A patch of protein surface that mixes charged groups, exposed backbone and nonpolar side chains poses a chemical problem: a binder must cover the nonpolar parts while compensating the polar ones for the water it displaces. Here such a patch, formed by helices and a short loop, lay on a YcxB-like protein domain-containing protein from Bacillaceae, and the binder was an antibody Fv.

Target sequence: MSEIILLKATSSSKLKMAIENLSSEEWFRELYVDARYTHVFWHNNKIIKVLLVPANIELLKKDEKKAQEFIELVKDCSKK

Starting design: VH: EVTLKESGPALVKPTQTLTLTCTFSGFSLATSDELAGWIRQPPGKALEWLANIGSDDRKYYNPSLKNRLTISKDTSKNQVVLTMTNMDPVDTATYYCARGGRSSLDVWGQGTMVTVSS VL: DIQMTQSPSSLSASVGDRVTITCLASEDVHNLLAWYQQKPGKAPKLLIYAARYLKSGVPSRFSGSGSGTDYTLTISSLQPEDFATYYCQQYFSNFYTFGGGTKVEIK

In silico complex, binder last:
């Protein structure tokens, strides 16, 4: 079973909760609904690993520099 | 104004390979982050997604048709090309290309009717 | 793959009626759902993306709602130009799927 499939099976509810939590932030809502980037949130291992760590979620909500770095990471990963 | 136009044969014989070209105007495939896709619609029936190609040349195909489909991009001609092998009368449909951007499939071509018949 | 089930398959309504079309996904599509309008002989036109956002230029009588597996398109006051077939489509998966369509006929 691939790492992506296994992560999806065991972490899907945690990932949903993380996305719902971050969706309180306008910058995240705008990023999430964009069809160009949608696939990375549910299918890119780098992005998923960031989102599955609760401390990262709180950091992204509080620190503008970290939020911008995450935005750029999402954009970079969407090219893959 | 962004427009897309499908071109290709109107008639294909069973077992032949269909090649369709989508030409973009008012928009550059070379510099854009947006994806392109192909969708078909048999007469009187529902829309069926065929394939997407991303700005990074990443390709996704309808799993029920994946062995028959190839999508590619020629940015120098501002075109996206779909090939579909082993055509059958059930593949008779209108074929659309579409652009996917911020808003899902937000721009569509007018479509081209392809009939598969002896 | 993700199955999209639309209901009803067709309906008839009068100008001014409130029309509701539903779309059920076989699994959670996380609000990554679009609605399209298609008039006879024409290409589909995007109305709604991300379950609830209106595409620019779409009349405000169109609205989208729902979450998880259950989504709804509503036309608050049906107009003669709204005679068309409507499709939902998920883009949560890398493999897009459309609903079977809902034909709206004006009485």
């Amino acid at each position: 079973m691939s790492e992506i499939i296994l992560l999806k099976a065991t972490s899907s509810s945690k990932l949903k909760m993380a996305i719902e939590n971050l969706s309180s932030e306008e910058w995240f809502r705008e990023l999430y609904v964009d069809a160009r980037y949608t696939h990375v949130f549910w299918h890119n291992n780098k992005i998923i690993k960031v989102l599955l760590v609760p401390a990262n979620i709180e950091l992204l909500k509080k620190d503008e520099k970290k939020a911008q770095e995450f935005i750029e990471l999402v954009k970079d990963c969407s090219k893959k | 104004e962004v427009t897309l136009k499908e071109s290709g044969p109107a008639l294909v014989k069973p077992t032949q390979t269909l090649t369709l070209t989508c030409t973009f105007s008012g928009f550059s495939l070379a510099t854009s982050d947006e994806l392109a896709g192909w969708i078909r619609q048999p007469p009187g029936k529902a829309l069926e997604w065929l394939a997407n190609i991303g700005s990074d040349d990443r390709k996704y195909y309808n799993p029920s048709l994946k062995n028959r489909l190839t999508i590619s991009k020629d940015t120098s001609k501002n075109q996206v090309v779909l090939t579909m092998t082993n055509m059958d009368p059930v593949d008779t449909a209108t074929y659309y290309c579409a652009r996917g951007g911020r808003s899902s499939l937000d721009v569509w071509g007018q479509g081209t009717m392809v009939t598969v018949s002896s | 793959d993700i199955q999209m089930t639309q209901s009803p398959s067709s309906l008839s309504a009068s100008v001014g009626d409130r029309v509701t079309i539903t779309c059920l996904a076989s699994e959670d599509v996380h609000n990554l759902l679009a609605w399209y309008q298609q008039k006879p002989g024409k290409a589909p036109k995007l109305l709604i993306y991300a379950a609830r956002y209106l595409k620019s230029g779409v009349p405000s009588r169109f609205s989208g709602s729902g979450s998880g597996t259950d989504y709804t398109l509503t036309i608050s006051s049906l107009q003669p130009e709204d005679f068309a077939t409507y499709y939902c489509q998920q883009y949560f998966s890398n493999f897009y799927t459309f609903g079977g369509g809902t034909k709206v006929e004006i009485k």

The structures and binding effects described here, however plausible, were computed rather than measured. Heavy- and light-chain residues carry the prefixes H: and L:, target residues carry none, and numbering is sequential along each chain. Each trial was made from and compared with the reference, the best design up to that point.

## Trial 1

The changes H:R58Q/L:N94G replaced an arginine hydrogen-bonded to the backbone of K80 and an asparagine that grazed H39 and H43. Predicted binding was essentially unchanged, so the starting design remained the reference. H:Q58 only brushed K80 and L:G94 made no lasting contact, suggesting that neither original side chain was indispensable.

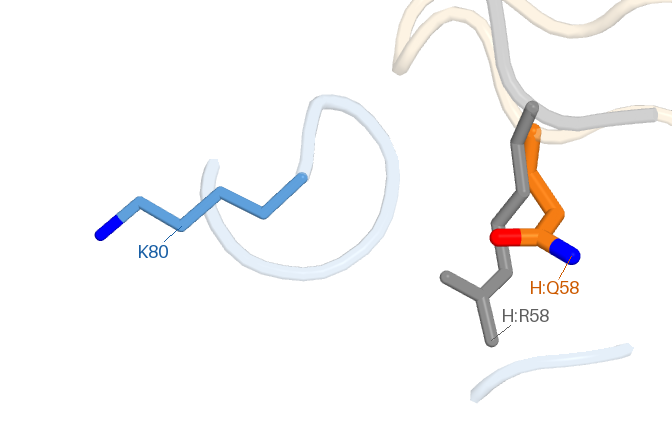
H:R58Q near K80, with the old side chain in gray, the new one in orange and the target in blue. These views use one predicted model apiece and draw its polar contacts as dashes; the text goes by what most predictions agree on, which may be fewer bonds.

## Trial 2

The same two polar residues became aliphatic in H:R58L/L:N94I. This pair was predicted to diminish binding, and the antibody could not be placed reliably on the target. Since glutamine and glycine had been tolerated, a hydrophobic group may have suited one or both of these polar surroundings poorly.

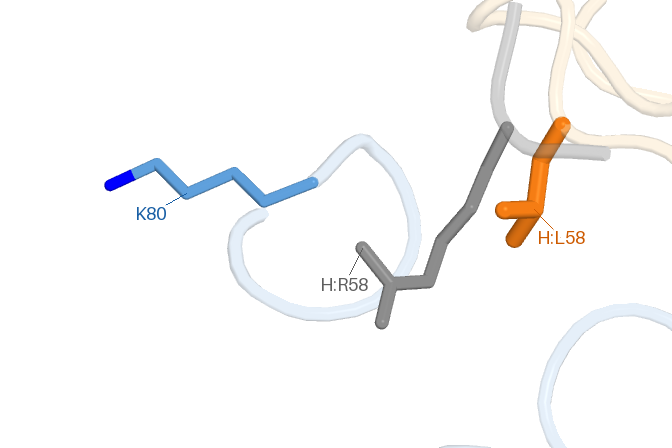
H:R58L near K80.

## Trial 3

Before H:T31D/H:R102Q/L:N94W, H:T31 had no consistent partner, H:R102 lay against D34 and close to the like-charged R36, and L:N94 skimmed H39 and H43. The combination was predicted to diminish binding. No dependable model of the complex emerged to show which change was responsible.

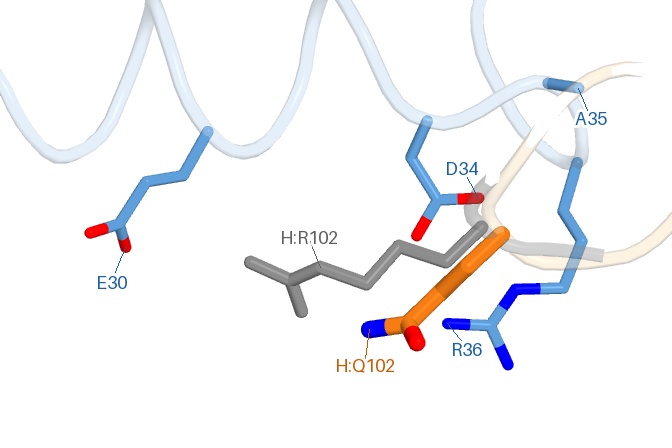
H:R102Q beside D34, A35 and R36.

## Trial 4

H:D56S/H:R102P replaced an aspartate resting on K79 and the arginine near D34 and R36. Together the changes were predicted to boost binding, and the variant became the reference. H:S56 stayed against K79 and hydrogen-bonded to its backbone, while H:P102 settled against R36. The new bond and relief of arginine–arginine repulsion were both plausible contributors.

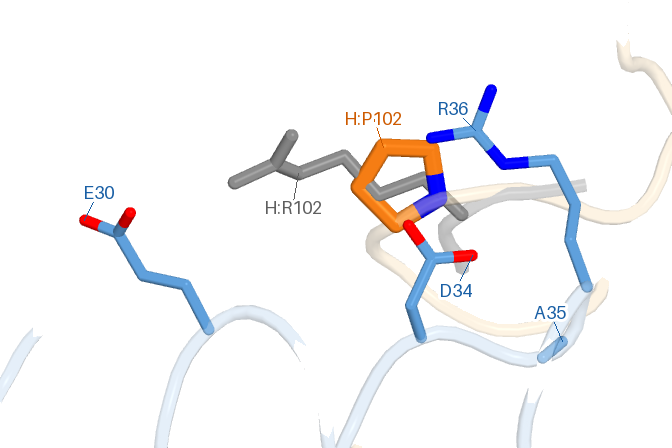
H:R102P beside D34, A35 and R36.

## Trial 5

H:S56R/L:Y53F/L:Y91F altered the serine bonded to K79 and removed two hydroxyls. L:Y53 had grazed R29 and V33, whereas L:Y91 had contacted A35 and T38 and hydrogen-bonded to the V33 backbone. A large loss of binding was predicted, with no reliable bound arrangement. Repulsion between H:R56 and K79 was one possible cause.

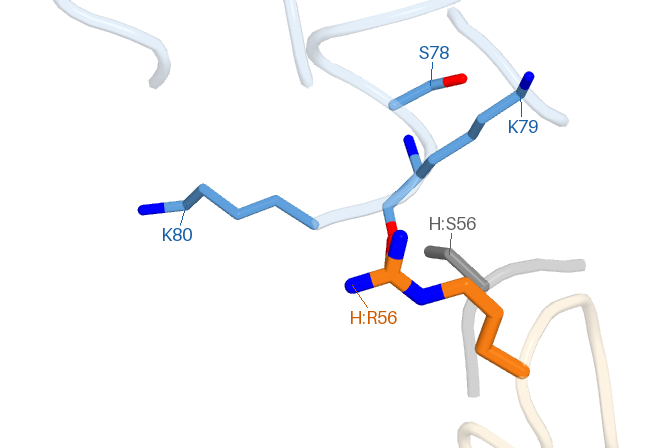
H:S56R near S78, K79 and K80.

## Trial 6

In H:G100A/L:D28T, the original glycine had lightly touched A35 and R36, and the aspartate had formed a salt bridge with K16. The changes were predicted to diminish binding. L:T28 found no stable partner, H:A100 merely brushed R36, and H:G101 lost its backbone hydrogen bond to A35. Either missing polar interaction could have mattered.

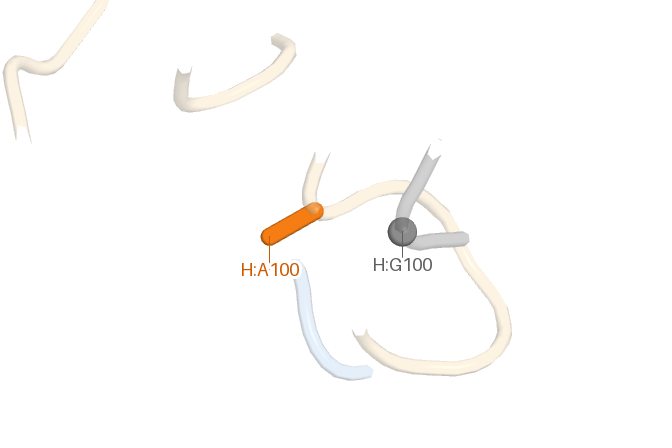
H:G100A, with no target residue near enough to be drawn.

## Trial 7

L:D28N/L:Y96V exchanged the aspartate paired with K16 for its amide and shrank a tyrosine that scarcely reached A35. Predicted binding fell sharply, and the geometry of the complex was uncertain. Asparagine resembles aspartate in shape but cannot form a salt bridge, so lost charge was a likely factor, although removing the ring may also have contributed.

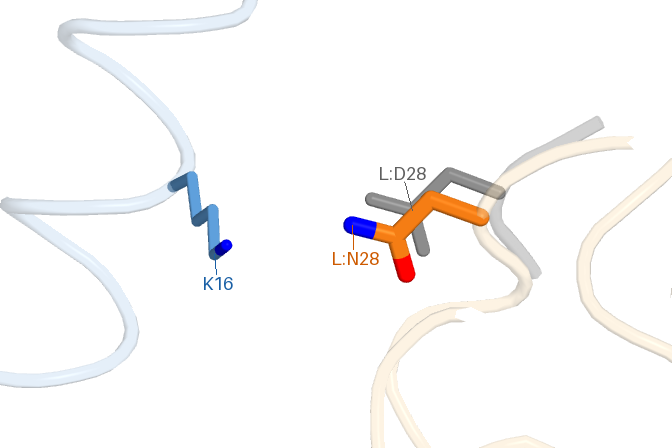
L:D28N near K16.

## Trial 8

L:Y91F/L:F92Y moved a hydroxyl between neighboring rings. L:Y91 had engaged V33, A35 and T38, while L:F92 had rested on W42 and hydrogen-bonded through its backbone to H43. The swap was predicted to diminish binding greatly. Without a trustworthy structure, the effects of removing one hydroxyl and adding another could not be separated.

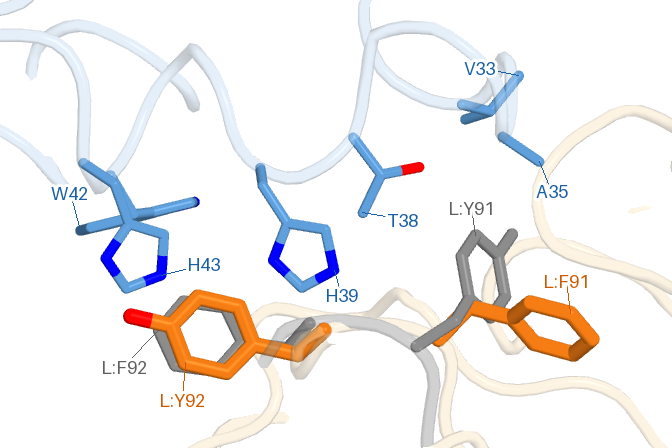
L:Y91F/L:F92Y among V33, A35, T38, W42 and H43.

## Trial 9

The proline against R36 and a serine at the edge of H43 were replaced in H:P102L/L:S93Q. The prediction was a steep drop in binding, with no well-defined complex. Leucine is bulkier than proline and constrains the backbone less, which may have disturbed the fit of CDR-H3, but the glutamine could not be excluded as a cause.

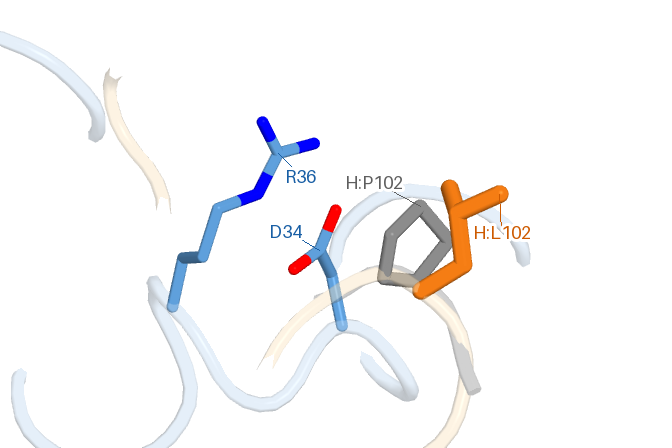
H:P102L near D34 and R36, with the variant laid onto the earlier design's pose.

## Trial 10

L:D28V/L:F92N removed both the carboxylate paired with K16 and the ring lying on W42. This was predicted to diminish binding. L:V28 made no persistent contact, L:N92 only skimmed H39, W42 and H43, and H:R58 lost its hold on H39. A new contact between L:N94 and H39 apparently did not make up for these losses.

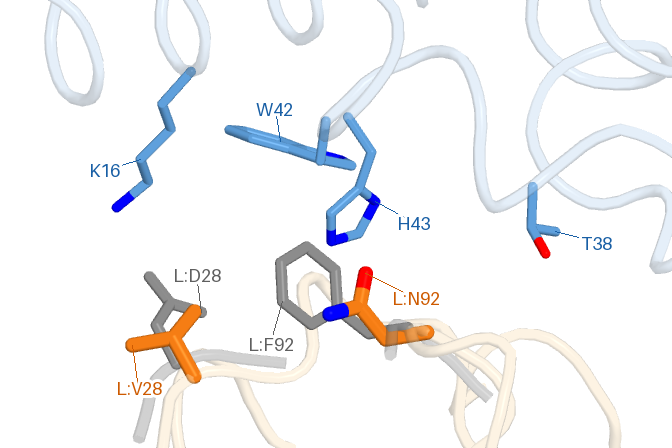
L:D28V/L:F92N with K16, T38, W42 and H43.

## Trial 11

H:E34D/H:S104N changed two residues in marginal contact with R36 and A35, respectively. The pair was predicted to boost binding and was carried into the reference. H:D34 formed a salt bridge with R36, while H:N104 still only grazed A35. Elsewhere, H:D33 gained a salt bridge with K79, the backbone bond to A35 passed from H:G101 to H:P102, and L:Y91 lost its bond to V33. Better charge pairing probably helped, though neither change was tested alone.

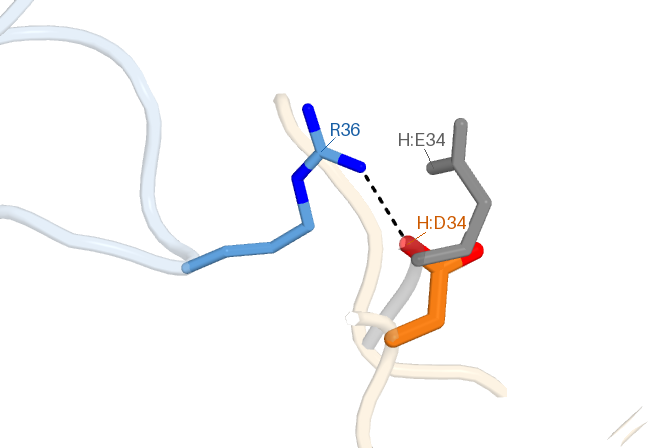
H:E34D beside R36.

## Trial 12

H:S55W/L:Y53K enlarged a serine that just reached K79 and put a charge in place of a tyrosine now lying against V33. Binding was predicted to diminish markedly. H:W55 leaned on K79 and L:K53 still met V33, so the contacts did not explain the loss.

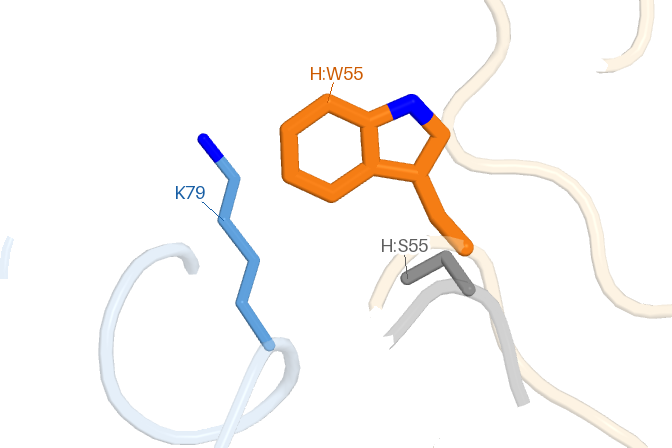
H:S55W beside K79.

## Trial 13

Before H:R58N/L:Y91W, the arginine lay against K80 and bonded to its backbone, and the tyrosine covered A35. These changes were predicted to diminish binding. H:N58 only brushed S78, whereas L:W91 kept contact with A35. Because losing the K80 bond had been tolerated in trial 1, the larger ring may have been at least partly responsible.

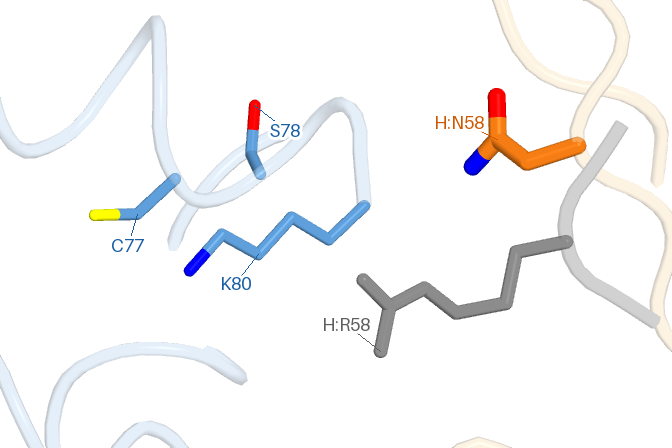
H:R58N near C77, S78 and K80.

## Trial 14

L:Y91Q/L:F92M replaced the rings on A35 and W42 with flexible chains. Weaker binding was predicted. L:Q91 nevertheless touched A35 and hydrogen-bonded to T38 and the V33 backbone, and L:M92 still met W42. Perhaps these bonds could not repay the loss of rigid aromatic surface, or of the backbone bonds from L:F92 to H43 and H:P102 to A35.

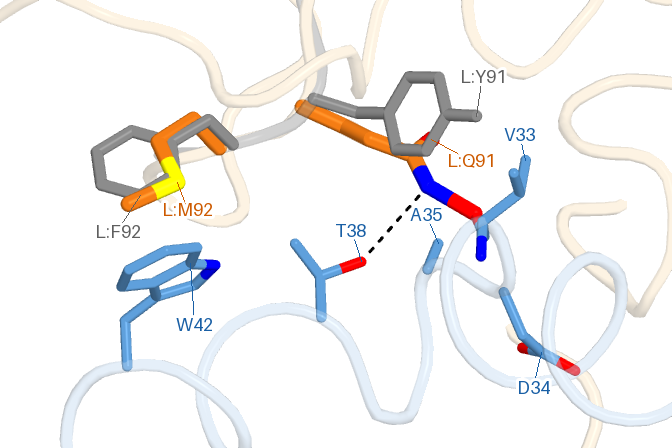
L:Y91Q/L:F92M near V33, A35, T38 and W42, with the old binder laid onto the new pose.

## Trial 15

H:G100I/H:P102A/L:H30D involved both chains. H:G100 had grazed R36, H:P102 had contacted D34 and R36 and bonded to A35, and L:H30 had rested on K16 and W42 with a backbone hydrogen bond to Y32. The set was predicted to boost binding and became the reference.

H:I100 now lay against A35, and H:A102 preserved the backbone bond to that residue. L:D30 formed a second salt bridge to K16 and both touched and hydrogen-bonded to Y32. Added nonpolar contact and charge complementarity may each have contributed.

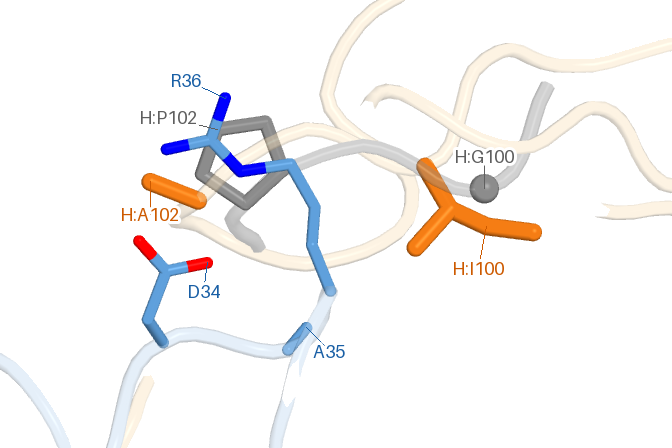
H:G100I/H:P102A beside D34, A35 and R36.

## Trial 16

H:A102L/L:Y91F altered the alanine bonded to A35 and the tyrosine against A35 and T38. The variant was predicted to bind less well. All those contacts survived, and H:L102 added one with D34, leaving no clear structural explanation. Both substitutions had, however, appeared in earlier unfavorable combinations.

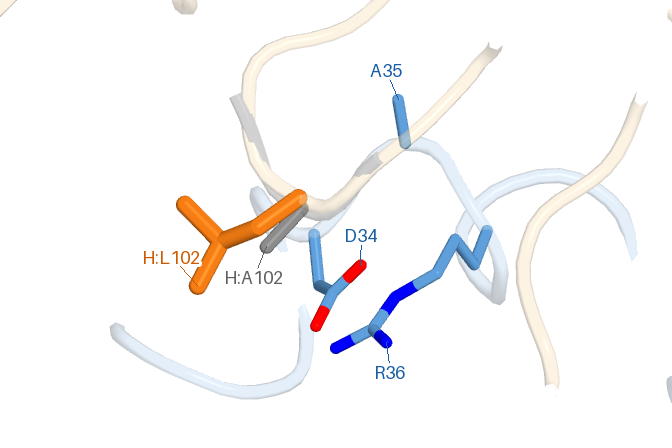
H:A102L beside D34, A35 and R36.

## Trial 17

H:I100S/H:G101I replaced the isoleucine on A35 and a glycine that skirted D34, A35 and R36. The changes were predicted to diminish binding severely. Both new residues made only glancing contacts, H:A102 lost its bond to A35, and H:D33 parted from Y37. A branched residue in place of glycine may have reshaped the loop, compounding the loss of nonpolar contact at H:100.

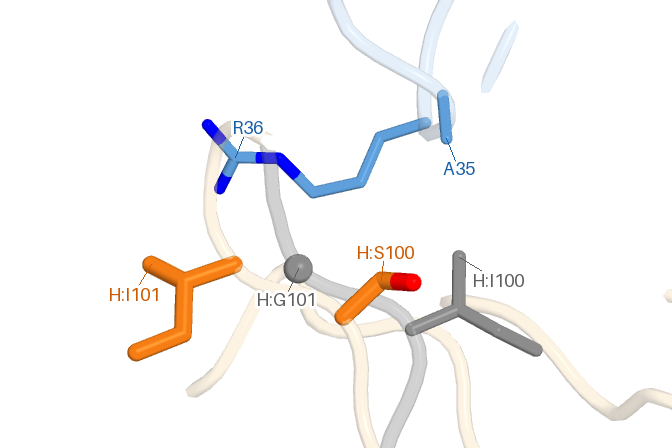
H:I100S/H:G101I near A35 and R36.

## What the target favored

The best design was that of trial 15, which carried H:E34D/H:D56S/H:G100I/H:R102A/H:S104N/L:H30D and was predicted to bind far better than the start, with a confidently modelled interface.

Final design: VH: EVTLKESGPALVKPTQTLTLTCTFSGFSLATSDDLAGWIRQPPGKALEWLANIGSSDRKYYNPSLKNRLTISKDTSKNQVVLTMTNMDPVDTATYYCARIGASNLDVWGQGTMVTVSS VL: DIQMTQSPSSLSASVGDRVTITCLASEDVDNLLAWYQQKPGKAPKLLIYAARYLKSGVPSRFSGSGSGTDYTLTISSLQPEDFATYYCQQYFSNFYTFGGGTKVEIK

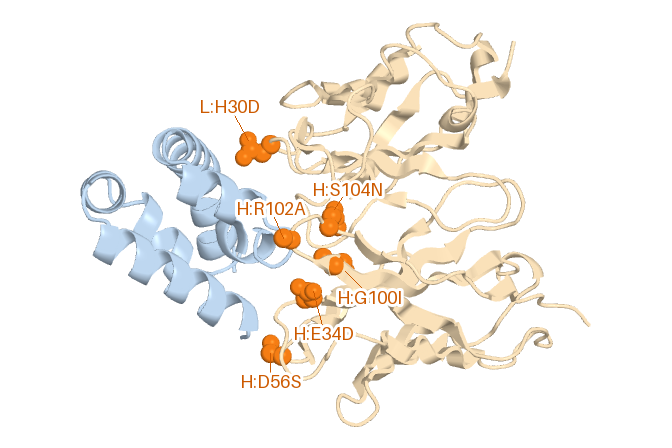
The final complex, with the target in pale blue, the binder in pale orange and side chains that differ from the start as orange spheres.

The predictions favored carboxylates opposite the target's basic residues: L:D28 and L:D30 at K16, H:D34 at R36, and H:D33 at K79. Near the target's C-terminus, they favored hydrogen-bond donors, with the small H:S56 reaching the backbone of K79 and H:R58 reaching H39 and the backbone of K80.

Around A35, the preferred arrangement combined contacts from the nonpolar H:I100 and the polar H:N104 with glycine at H:101 and a compact residue at H:102, whose backbone bonded to the target's. The light chain supplied further nonpolar cover, with L:Y91 on A35 and T38, L:F92 on W42, L:A50 on V33, and L:L32 across Y32, V33 and T38.

Because changes always came in groups, these preferences remained inferences. Within that limit, the predictions argued against positive charge beside R36 or K79, loss of the acid at L:28, bulky residues at H:101 or H:102, and even conservative replacement of L:Y91 or L:F92.